A tryptophan on one strand of the target, a DUF3892 domain-containing protein, marks the site explored here. The strand leads into a short loop, and an acidic patch lies nearby.

Target sequence: MAKRARIRCTNKTGRKNPHERITHVGGLNPDGTPWKRSIDQAIKDIESDEWEFYVEENGRRVDVVWATHNGHKYIKTTADDMQPDNVLSLLVECP

Starting minibinder, 85 residues: NNNSNSSMGAAKILRLIAINLDAAEDELEEAESNKEVQAVLDQHRKFLYDYIKKKAKKYGLSPKPFLKYVDKELEELKKKFMKKQ

Folding the sequences together gives this model.
Amino acid sequence: MAKRARIRCTNKTGRKNPHERITHVGGLNPDGTPWKRSIDQAIKDIESDEWEFYVEENGRRVDVVWATHNGHKYIKTTADDMQPDNVLSLLVECP
Amino acid sequence: NNNSNSSMGAAKILRLIAINLDAAEDELEEAESNKEVQAVLDQHRKFLYDYIKKKAKKYGLSPKPFLKYVDKELEELKKKFMKKQ
């Protein structure tokens, strides 16, 4: 079974298209230390079933999955109704 | 448990297929020619096929029903977005 991790922060580039805007995801380990992953590594973690990632919205957990756009993989939440990185783009910057 | 792992594996595959079919449809809404429509469909088919083959093997499932489902859904998207000329 995959381990679960909450994404609490993201890093973003400038005004590139929304499918490439997010470069990193991050959060806190159970012991309070920070973790950070590039998008490429996060997708590998999901694909290998090593990790499942989620965000927390209004007290609800929303899973993070991958999709493709123009031949490239990116991550999104399962609750995105608009742009593919909408929820993830609203998170604070990782340190 | 043993059987619940296969059930959960199938559900995860189906969820990922659905998410990527929705992403394909969004991309198709921006396509401006039948050449672009076909390119979007081909790219999504490739990524979904690669994912399905890997995950079905990992979960001890046959990939064939999932691949047939993807092909059917992509054909429906093709019919929806291809312009008749």

All structures and binding outcomes here are computed predictions, with no experimental measurements behind them.

The binder's first helix follows the target strand from D63 past W66 to H69. Its second helix meets the target's T68 and G71 and the patch around E47 and D49. Each step makes a substitution in the best design so far, called the reference.

F47->T, in the second helix, is predicted to strengthen binding. Phenylalanine lay against the target's T68, G71 and K73, whereas the smaller threonine touches W66. Binder H44 loses its hydrogen bond to target T68, but relief of crowding may outweigh that. T47 is carried forward.

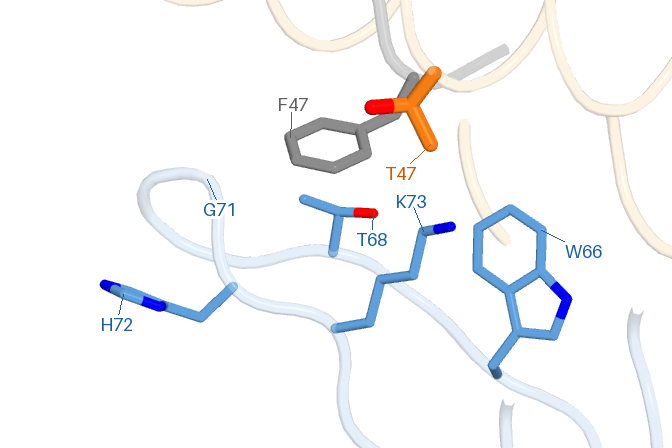
F47->T, old side chain gray and new orange, with target W66, T68, G71 and K73 in blue. Only one of the repeated predictions is pictured each time, with dashes for its possible hydrogen bonds; the text goes by what most predictions agree on, which may be fewer bonds.

N20->L, in the first helix, leaves predicted binding about the same. Asparagine's hydrogen bonds to the target backbone at W66 and T68 give way to nonpolar contact with W66 and A67. Binder E30 gains a hydrogen bond to target H69 while binder Y51 leaves W66, so gains and losses may cancel. The reference keeps N20.

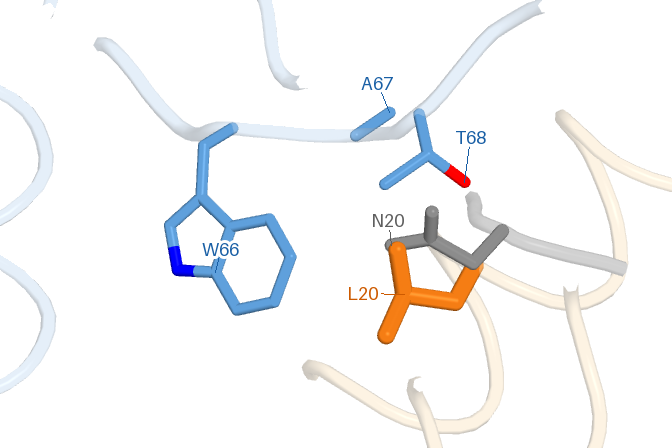
N20->L beside target W66, A67 and T68.

L16->Q, in the first helix, gives a better predicted binder. Leucine simply rested on target W66; glutamine keeps that contact and hydrogen-bonds to the tryptophan and its backbone. These bonds seem to outweigh the backbone bonds that binder N20 gives up, and H44 regains its bond to target T68. Q16 joins the reference.

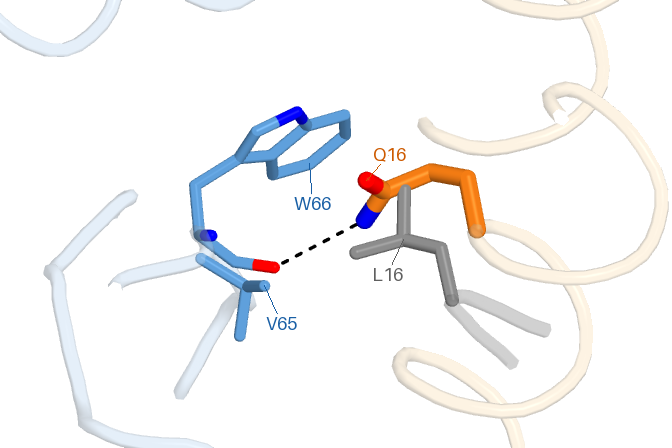
L16->Q with target V65 and W66.

R15->V ranks worse. The first-helix arginine formed a salt bridge with target D63, while the short, uncharged valine finds no lasting partner. Losing that charge pair is the likely cost.

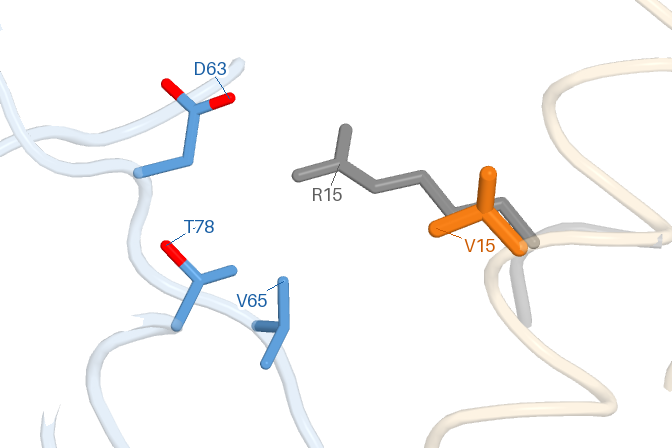
R15->V near target D63, V65 and T78.

T47->W is predicted to weaken binding greatly. Threonine sat against target W66, but with tryptophan the binder cannot be placed reliably. Excess bulk is plausible, though there are no trustworthy contacts to show it.

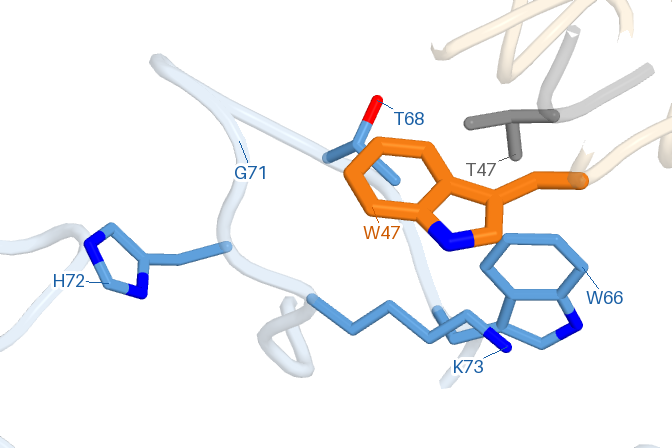
T47->W with target W66, T68, G71 and K73.

With T47->Y, predicted binding is sharply reduced. Tyrosine trades target W66 for T68 and K73 and hydrogen-bonds to the G71 backbone. The new bond apparently cannot make up for fitting a large ring here.

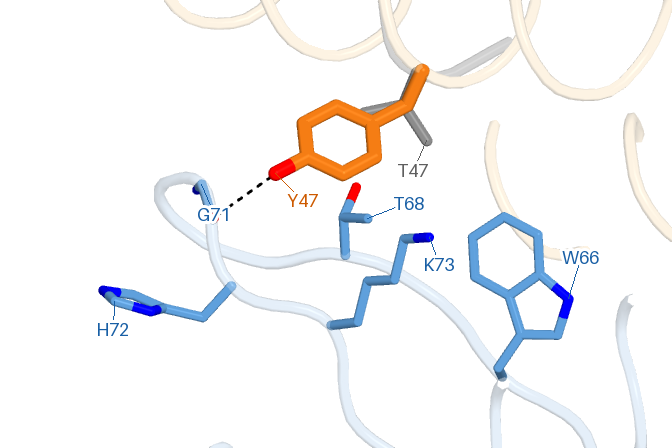
T47->Y among target W66, T68, G71 and K73.

T47->F makes a poorer predicted binder. The restored phenylalanine returns to target T68, G71 and K73 and gives up W66. All three aromatics trail threonine, suggesting that this position suits a small side chain.

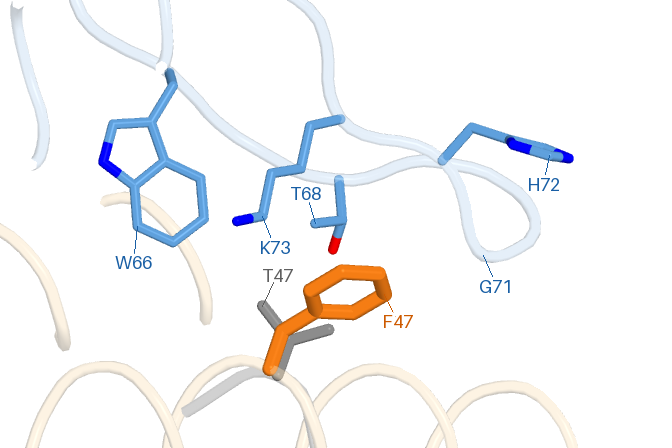
T47->F alongside target W66, T68, G71 and K73.

K55->T, in the second helix, ranks level with the reference. Lysine hydrogen-bonded to the target's E47 backbone and paired with D49; threonine does neither. Binder K12 picks up a salt bridge to D49, which may compensate. K55 stays.

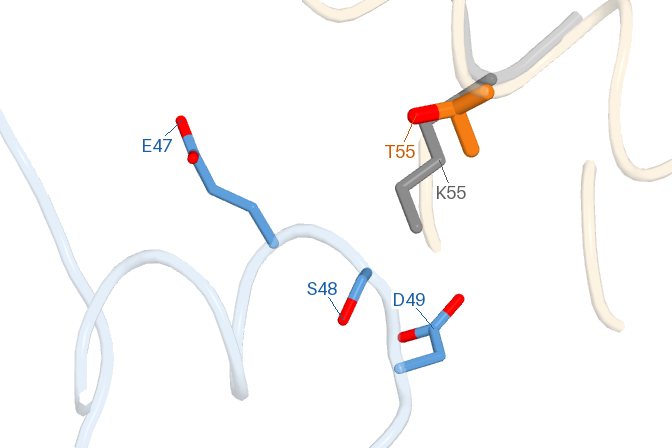
K55->T near target E47, S48 and D49.

Q16->I is predicted to weaken binding. Isoleucine lies against target V65 and W66, but its side chain cannot hydrogen-bond. Binder N20 recovers its backbone bonds and H44 loses its bond to target T68, much as with the original leucine. Nonpolar contact alone seems worth less here.

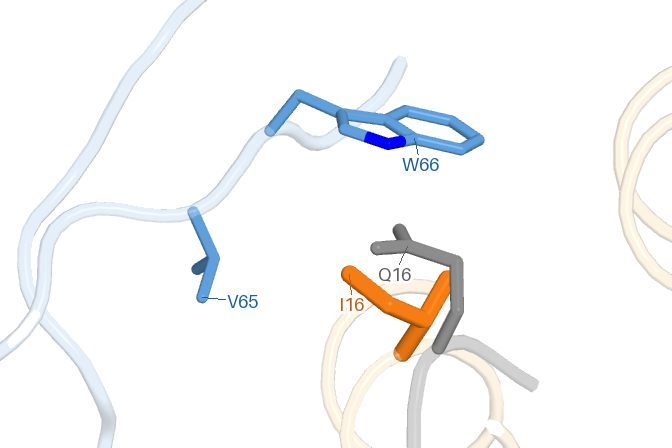
Q16->I beside target V65 and W66.

E27->Y, in the first helix, ranks far worse. Glutamate rested on target H69 and hydrogen-bonded to the N70 backbone. Tyrosine touches both residues and bonds to N70, though no longer to its backbone, and binder H44 loses its packing against target T68. Lost charge, added bulk or the missing backbone bond could each matter.

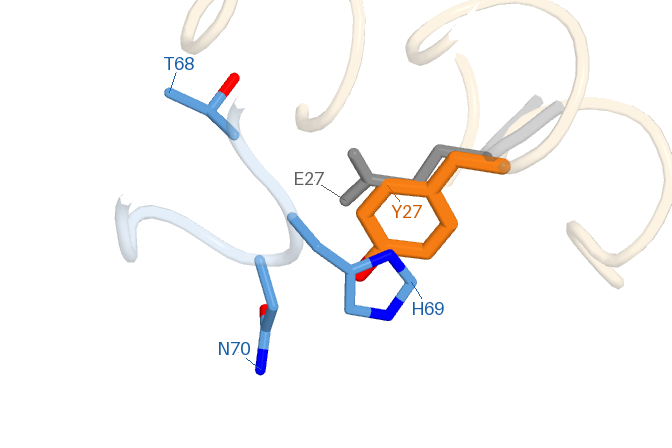
E27->Y with target T68, H69 and N70.

E27->R yields a much poorer predicted binder. No dependable arrangement of the complex emerges, so there are no new contacts to read. A long, positive side chain may be ill suited to the spot by target H69 and N70 where glutamate accepted a backbone hydrogen bond.

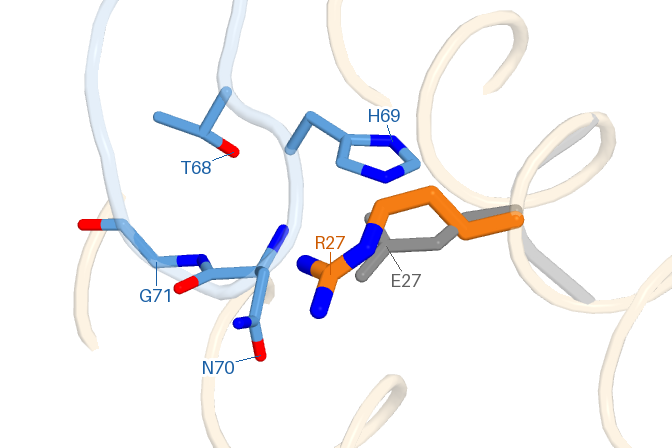
E27->R laid onto the earlier design's pose, with target T68, H69, N70 and G71.

After E27->D, predicted binding is essentially unchanged. The shorter acid gives up the target's N70 backbone and hydrogen-bonds to H69 instead, while binder K12 gains a salt bridge to target D49. Negative charge may matter more than the exact partner. The reference retains E27.

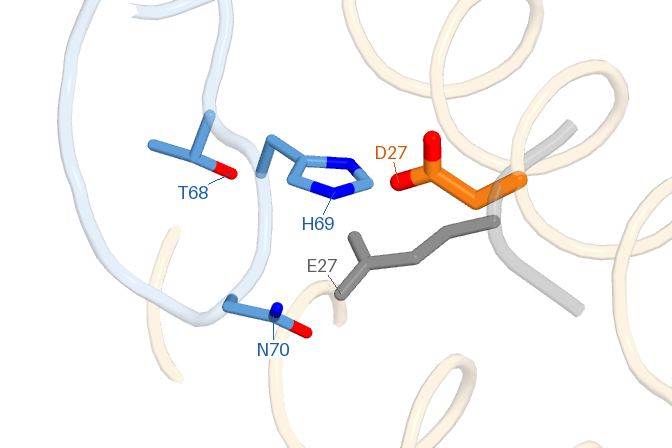
E27->D near target T68, H69 and N70.

Q16->W reduces predicted binding. The new ring contacts target W66 without glutamine's hydrogen bonds. Binder N20 regains a bond to the W66 backbone, but binder H44 lets go of target T68. As with isoleucine, packing appears not to replace the polar contacts.

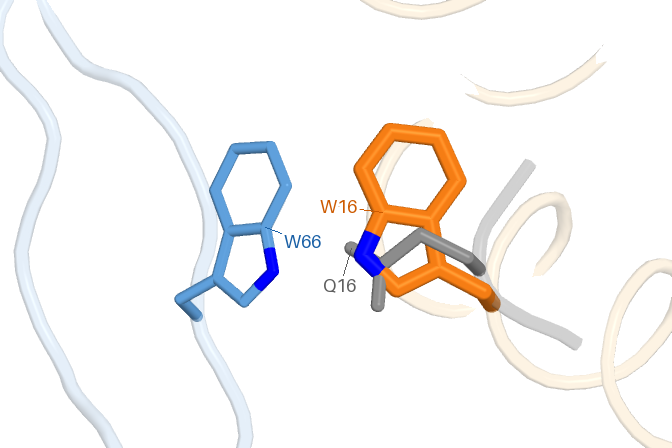
Q16->W beside target W66.

N20->I ranks better. With Q16 present, asparagine merely leaned on target W66, and isoleucine probably suits that nonpolar role better. Elsewhere, binder K12 pairs with target D49 and binder H44 bonds to the T68 backbone, although binder Q43 and H44 lose some packing, so the gain may not be purely local. I20 enters the reference.

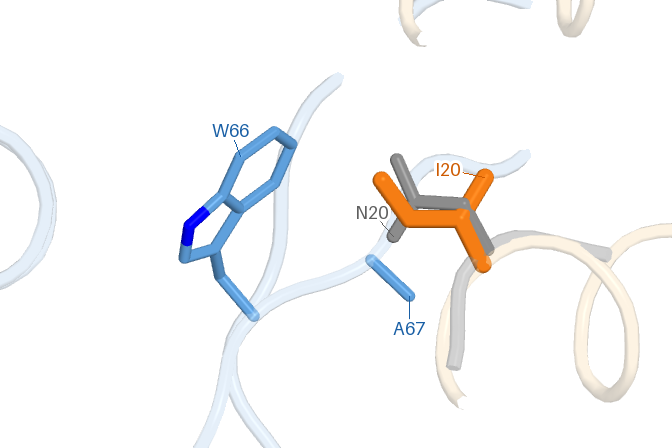
N20->I with target W66 and A67.

H44->Y, in the second helix, is predicted to weaken binding substantially. Like histidine, tyrosine hydrogen-bonds to target T68 and its backbone, and it also presses against that residue. Binder K12 loses target D49, and binder T47 loses T68. The larger ring may disturb its neighbours, but these contacts hardly explain so large a drop.

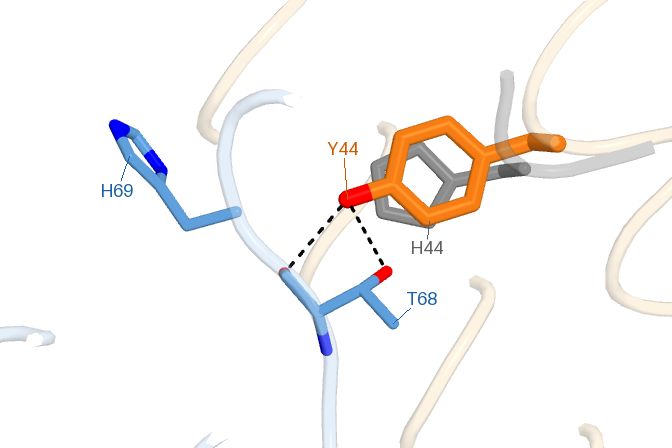
H44->Y beside target T68 and H69.

I20->L makes no clear difference to predicted binding. Leucine keeps the contact with target W66 and adds A67, while binder Q43 and H44 lose hydrogen bonds to the target backbone at G71 and T68. Either aliphatic residue seems acceptable, and I20 stays.

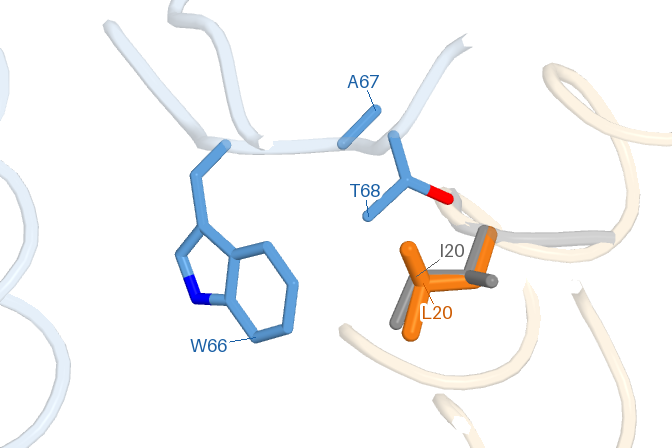
I20->L with target W66, A67 and T68.

A23->L, in the first helix, ranks much worse. Alanine only grazed target A67, T68 and Y74, and with leucine the binder has no reliable placement. Such light contact may reflect a tight space with room for little more than a methyl group.

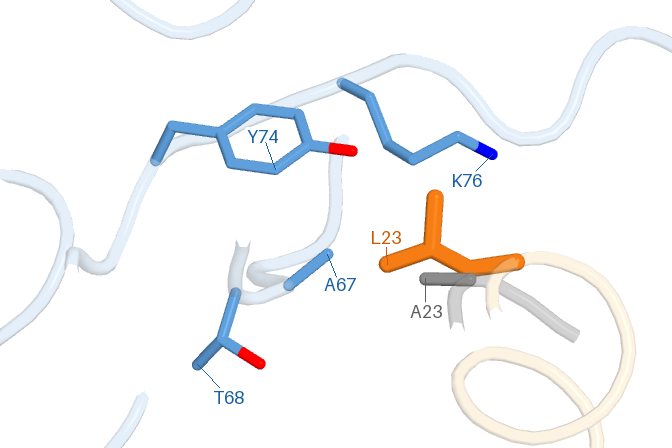
A23->L among target A67, T68, Y74 and K76.

E27->Q is a poorer predicted binder. Glutamine still lies on target H69 and bonds to N70, but loses the backbone bond, while binder Q43 gains contacts with target T68 and G71. Because glutamine is nearly glutamate's size, the lost negative charge is the likeliest cause.

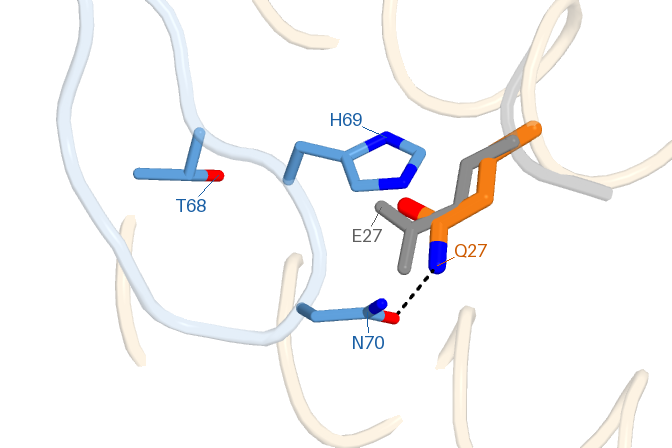
E27->Q alongside target T68, H69 and N70.

The best design overall carries L16->Q, N20->I and F47->T. It ranks far better than the start, and its interface is predicted with confidence.

Final sequence: NNNSNSSMGAAKILRQIAIILDAAEDELEEAESNKEVQAVLDQHRKTLYDYIKKKAKKYGLSPKPFLKYVDKELEELKKKFMKKQ

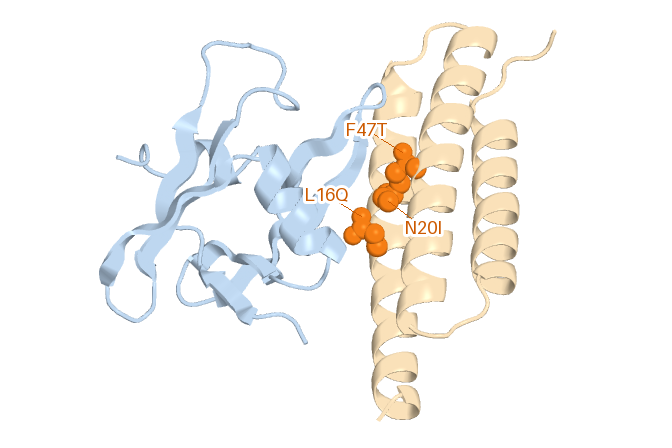
The whole final complex, target pale blue and binder pale orange, with side chains that differ from the start as orange spheres.

The predictions favor a binder that surrounds the target's W66 with mixed chemistry: glutamine at position 16 to reach its backbone, isoleucine or leucine at 20 to lie against it, and a small threonine at 47. Toward the target's T68, H69 and N70, they favor histidine at binder position 44, alanine at 23 and an acid at 27. Binder R15 is worth keeping opposite target D63, whereas binder K55 appears replaceable, perhaps because other lysines serve D49. The choices to avoid are aromatics at 47, added bulk at 23 or 44, hydrophobic residues at 16, and loss of the charge at 15 or 27.